# Designing a nanobody against the PLEKHO1 PH domain

The target is the PH domain of bovine pleckstrin homology domain-containing family O member 1.

Target sequence: PPEKVGWVRKFCGKGIFREIWKNRYVVLKGDQLYISEKEVKDEKNIQEVFDLSDYEKCEELRKSKSRSKKNHSKFTLAHSKQPGNTAPNLIFLAVSPEEKESWINALNSAIT

Starting nanobody, numbered sequentially along the chain: EVQLVESGGGLVQAGGSLRLSCVASGITSGLNNAAWYRQPPGNERDWVATIYRGSLNYADSVKGRFTVSRDNAKNTLYLQMNSLEPEDTATYYCWDIGNKIWGQGTLVTVSS

Backbone model:
Amino acid sequence: PPEKVGWVRKFCGKGIFREIWKNRYVVLKGDQLYISEKEVKDEKNIQEVFDLSDYEKCEELRKSKSRSKKNHSKFTLAHSKQPGNTAPNLIFLAVSPEEKESWINALNSAIT
Amino acid sequence: EVQLVESGGGLVQAGGSLRLSCVASGITSGLNNAAWYRQPPGNERDWVATIYRGSLNYADSVKGRFTVSRDNAKNTLYLQMNSLEPEDTATYYCWDIGNKIWGQGTLVTVSS
């Protein structure tokens, strides 16, 4: 059974005028993170798979001031700085600051 | 040693087509579970398409235009890209999910 599941918005790059954020269903199971556009009930909908061994920490956005409530729900899964590791940093918006804390705790617990 | 090598990138006019290849070497059976990613200039690496346990999934921005296929005998993953748009300009990477290996990338430039 997965340790944590839920919907987030995932940073998908910058457009000409705006950042691009897309809704994603995320499943944390063991040391694997599964991401999809639809709620995953089986393996058919899995879009991305990441191995947490490629990541060193999950943390909230550090900020000296916030201009948006989005920053209170933003968290980053940061890749490890080992040579040869090209895994991308993953940036998410949780549905609430409370859910952000829950994701950060779950992901950091799984990284060990 | 396991390596992934992408090829087939180049300069193409909008509306054109390209076929990318990703060849796995140093293993008997690679790219069974695999994905294509792309990194536009100045942006983060973004998901394009996945083959996972026999199912194919595509990012909305490429559905209907891009097709993934795999040739087991050649240990090769393909990305057929049709109806190319300037927004498809990026370095394209393949990712072997099971072996946790990224390729080196192949540059695709789509001119207007």

Every structure and binding outcome here is a computational prediction, not a measurement.

## Position 100 and the CDR2 face

What does K100N do, given that the binder's K100, in CDR3, packs against target D51 and forms a salt bridge with it? The calculation strongly disfavors it and finds no reliable binding mode. Asparagine is shorter and uncharged, so losing the ion pair is the likely cause.

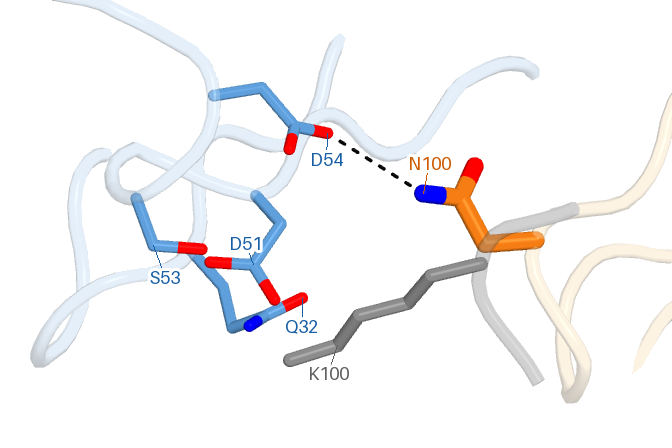
K100N near target D51, S53 and D54, with the old side chain gray, the new one orange and target residues blue. Here and below, any dashes link polar atoms that lie close in one sampled model; the text counts only contacts that most of the models share.

How does Y52G fare in CDR2, where the tyrosine rests on target E43, I46 and V49? It is heavily disfavored, and the complex becomes uncertain. Glycine probably leaves a gap over the two hydrophobic residues and loosens the loop.

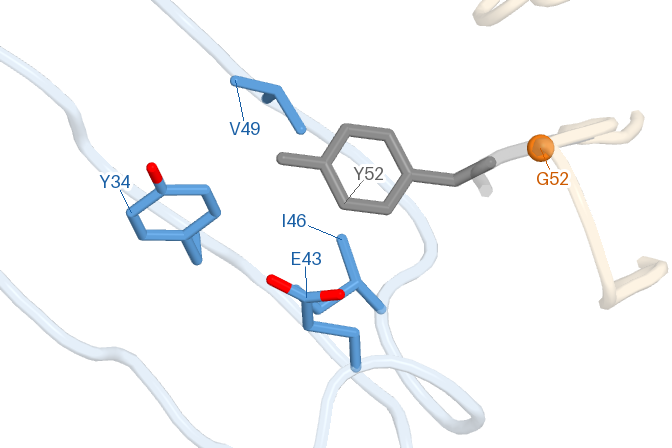
Y52G laid onto the earlier pose, near target E43, I46 and V49.

What if arginine takes both positions, in Y52R with K100R? This variant also falls far below the starting design, with no dependable pose. Arginine keeps the charge at 100 but removes the ring at 52; either mutation could be responsible.

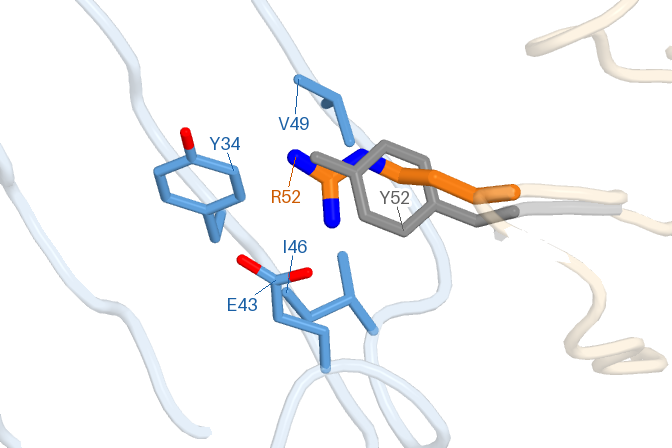
Y52R beside target E43, I46 and V49.

The binder's N57 hydrogen-bonds to the backbone of target K44 and I46, while A59 has no steady contact. What follows from N57S with A59L? The calculation is essentially indifferent, so the starting design remains the current lead. S57 keeps the bond to I46 and L59 makes no lasting contact, suggesting that the bond to K44 is dispensable here.

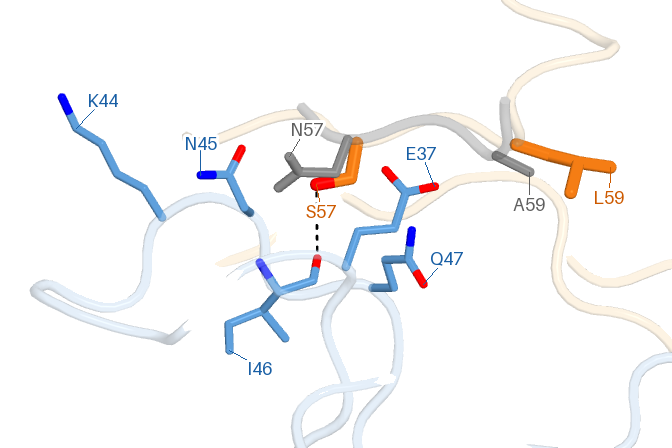
N57S and A59L near target E37, K44, I46 and Q47.

The binder's T50 packs on target Q47 and hydrogen-bonds to its backbone. What happens when T50V and Y52F each remove a hydroxyl? The pair is sharply disfavored, and no convincing complex emerges. Valine cannot make threonine's side-chain hydrogen bond, a plausible cause, though Y52F may contribute.

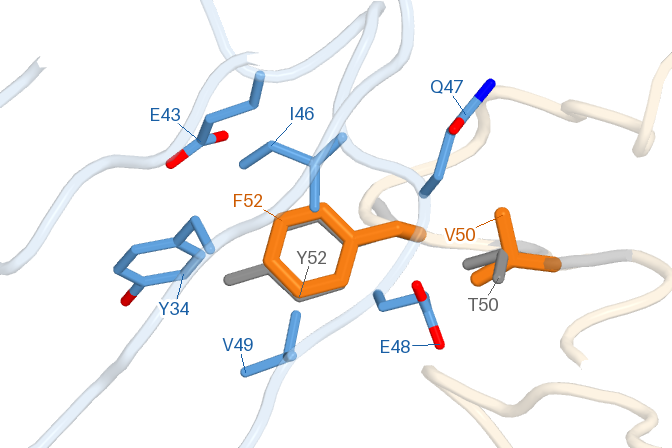
T50V and Y52F laid onto the earlier pose, near target E43, I46, Q47 and V49.

What about Y52N, at the contact with target I46 and V49, together with A59H at a position without steady contacts? The calculation disfavors this by a wide margin and cannot place the binder reliably. A small amide probably covers those residues poorly, but the histidine's role is unresolved.

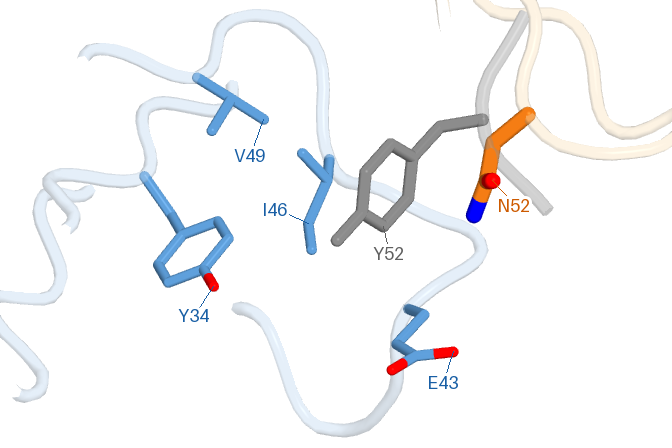
Y52N laid onto the earlier pose, near target E43, I46 and V49.

How does T50Y alone change the meeting with target Q47? It is strongly disfavored, leaving the pose in doubt. Tyrosine's hydroxyl lies much farther out than threonine's, and its ring may crowd the target backbone.

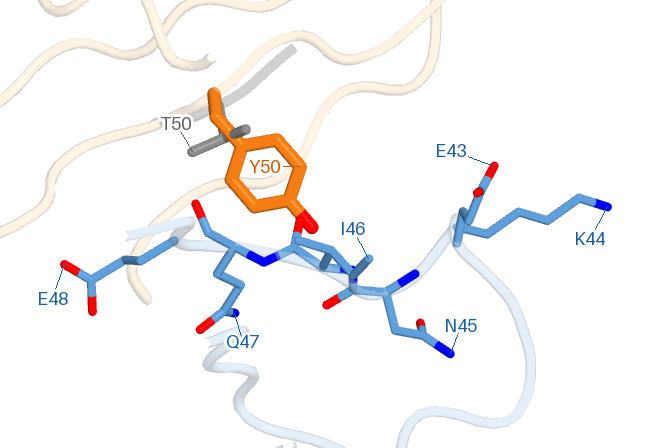
T50Y laid onto the earlier pose, near target I46, Q47 and E48.

The binder's S55 lies against target K44, and Y52 against E43, I46 and V49. What comes of Y52K with S55W? Again the variant is heavily disfavored and lacks a trustworthy pose. Lysine could in principle pair with E43, but losing the ring or adding bulk at 55 may outweigh that.

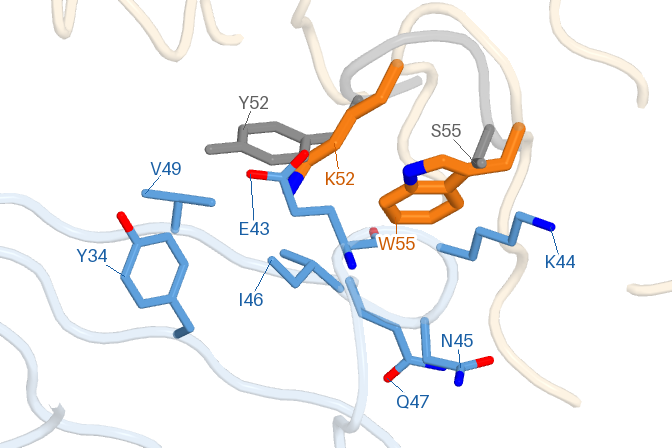
Y52K and S55W laid onto the earlier pose, near target E43, K44, I46 and V49.

## CDR1 and the contacts around target residues 43–47

What does N33F do at a CDR1 position with no steady target contact? The calculation favors it, and it becomes the current lead. F33 has no steady contact either. Elsewhere, binder D60 gains packing and a backbone hydrogen bond with target E37, while binder K63 nears the like-charged target K38. Binder W47 loses its bond to target Q47, and Y52 its packing on target E43. These contacts do not clearly explain the gain.

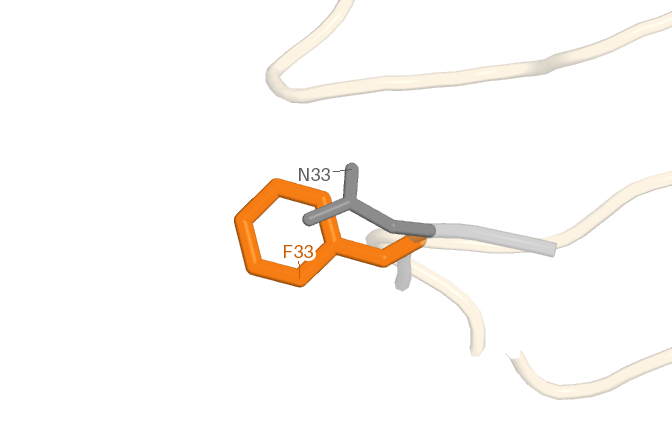
N33F, with no target residue close enough to draw.

In this lead, binder N57 bonds to the backbone of target K44 and I46 and packs on N45. How is N57H received? It is strongly disfavored, with no reliable pose. Since serine was tolerated in an earlier pair, the ring may simply be too bulky for this backbone contact.

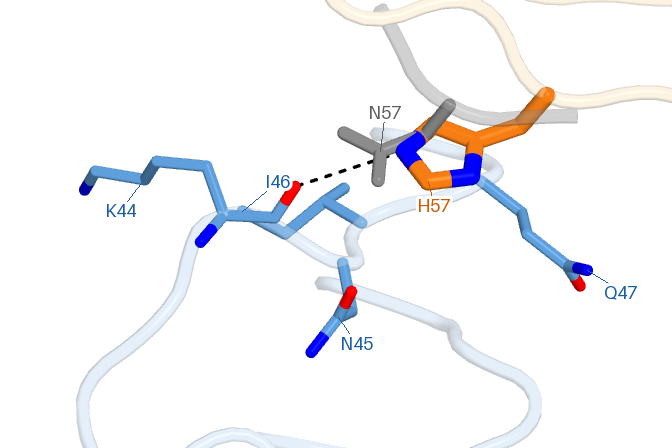
N57H near target K44, N45 and I46.

Binder R53 packs and forms a salt bridge with target E43, and S55 touches target K44. What do the conservative mutations R53K and S55T bring? The calculation disfavors them. K53 keeps the bridge but loses the packing, and T55 still touches K44. Binder F33 reaches target V49, but K100 loses a bridge to target D54 that the lead has. The lost contacts may explain the decline, though neither mutation is isolated.

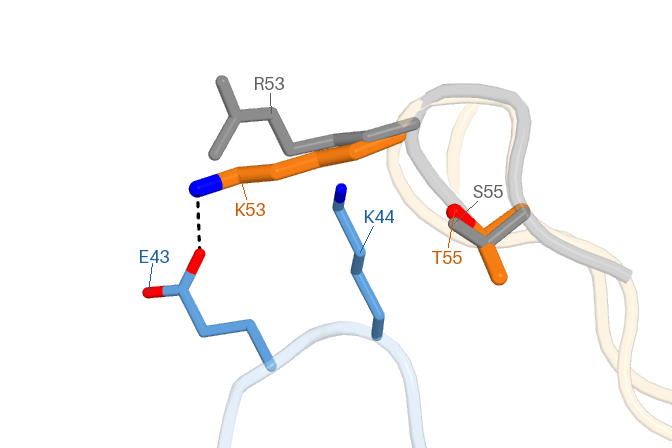
R53K and S55T beside target E43 and K44.

And R53K with K100G, altering the binder's links to target E43 and to D51 and D54? This is disfavored far more heavily, and the pose is uncertain. Glycine erases the charge facing the aspartates, which echoes K100N and makes it the likelier cause.

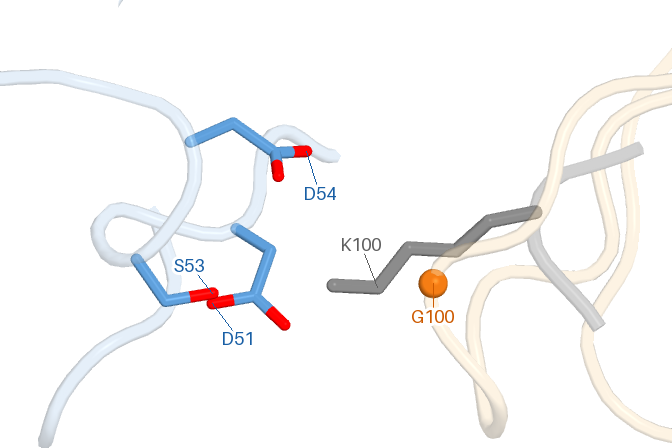
K100G near target D51, S53 and D54.

Binder S55 still rests on target K44, while Y58 only grazes target E37 and Q47. Where do S55D and Y58L take the design? They are favored, and both join N33F in the current lead. D55 keeps the K44 contact and bonds to the backbone of target N45; L58 has no steady contact. The pose shifts: binder F33 packs on target I46 and V49, and T50 on I46, while framework Y37 and N43 lose contacts. An acid suits a neighboring lysine, but the credit cannot be divided.

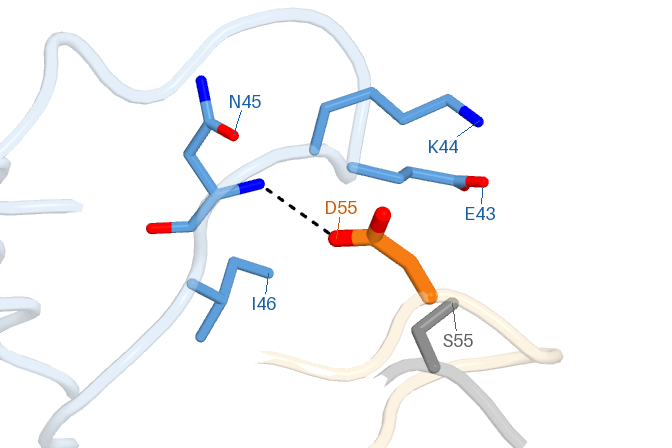
S55D near target E43, K44, N45 and I46.

D55 now meets target K44 and N45, and K100 bridges to target D31 and D51. What is the effect of D55Y with K100Q? The calculation strongly disfavors the pair and settles on no credible complex. Both charges vanish, and the earlier K100N result suggests that losing the lysine could suffice.

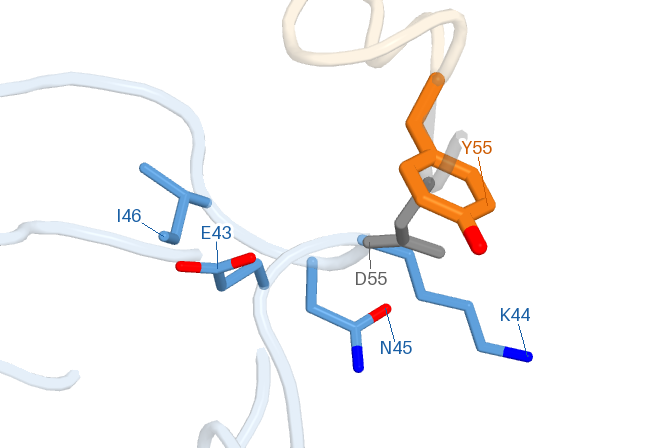
D55Y near target K44 and N45.

How about D55W with N57G, where the asparagine packs along target N45, I46 and Q47 and bonds to the I46 backbone? This too lands far below the lead, without a dependable pose. Bulk at 55 and the missing side chain at 57 could each disrupt the fit.

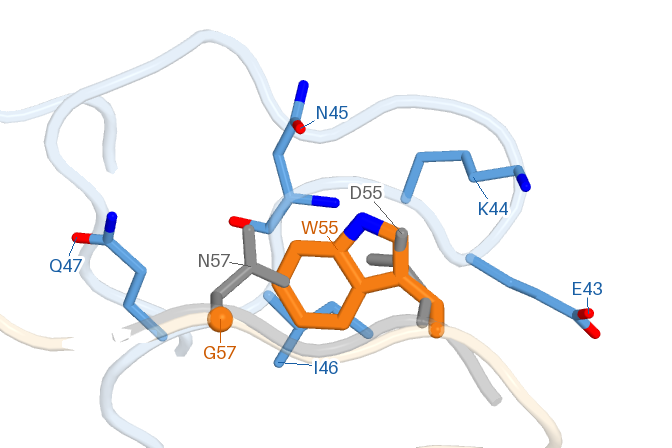
D55W and N57G laid onto the earlier pose, near target K44, N45, I46 and Q47.

## CDR3 and CDR1 around target V49

The binder's W95 packs on target V49. What does W95M change? The calculation disfavors it. M95 makes no steady contact, and the pose shifts. Binder Y37 and N43 regain contacts, but I97 leaves target V49, T50 stops packing on target I46, and D55 loses its bond to target N45. The broad indole probably supports this patch better than a flexible methionine.

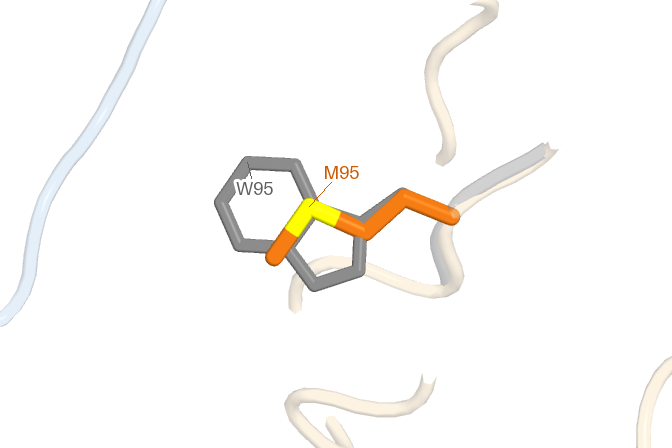
W95M with the old binder laid onto the new pose and no target residue close enough to draw.

Binder I97 also packs on target V49, whereas L31 has no steady contact. What results from L31F with I97Y? The variant is favored and becomes the current lead. Y97 keeps the packing and adds a hydrogen bond to the V49 backbone; F31 makes no lasting contact. As the pose shifts, binder Y37 packs on target E48 and N43 meets target G13 and K14, while T50 loses its packing on target I46, and Y52 and D55 lose bonds to target E43 and N45. The new backbone bond may help, although neither mutation is tested alone.

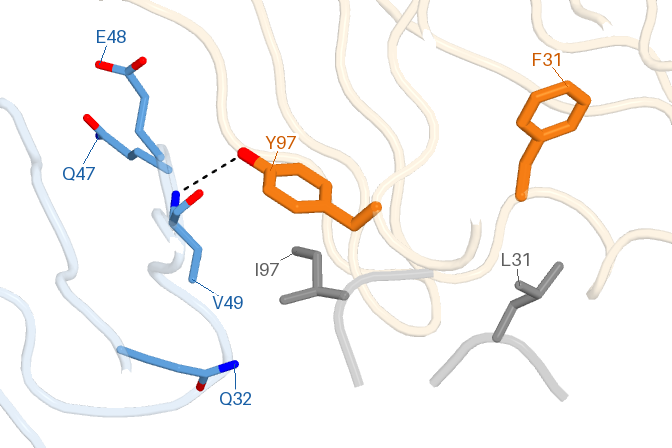
I97Y and L31F, with target Q32, Q47, E48 and V49.

## What the target asks of a binder

The best design carries L31F, N33F, S55D, Y58L and I97Y. The calculation favors it far above the start and models its interface with confidence.

Final sequence: EVQLVESGGGLVQAGGSLRLSCVASGITSGFNFAAWYRQPPGNERDWVATIYRGDLNLADSVKGRFTVSRDNAKNTLYLQMNSLEPEDTATYYCWDYGNKIWGQGTLVTVSS

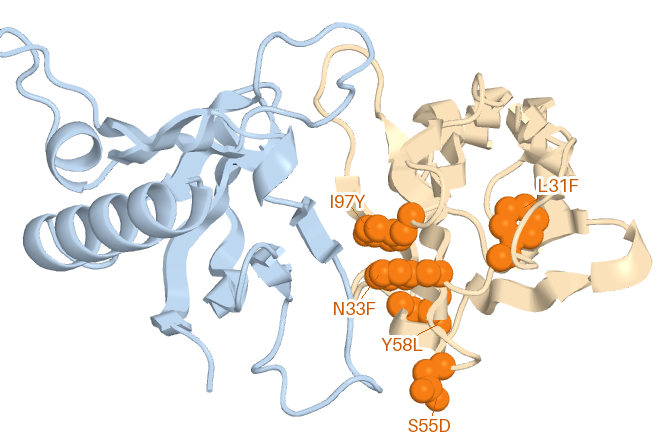
The final complex, with the target pale blue, the binder pale orange and side chains that differ from the start as orange spheres.

The predictions favor positive charges facing the target's acids: binder K100 at D51 and D54, and R53 at E43. They favor aromatic side chains around target I46 and V49, supplied by binder F33, Y52 and Y97, with W95 retained. Along the target backbone from K44 to Q47, they prefer compact polar groups: binder T50, N57 (or perhaps serine) and D55. The framework contributes too, with binder Y37 and W47 on target E48, D46 and D60 pairing with target K22 and K38, and W102 on target T86.

The predictions argue against removing the charge at binder position 100, replacing Y52, or putting rings at 50 or 57. Large aromatics at 55 also look unpromising, although they appear only alongside other mutations.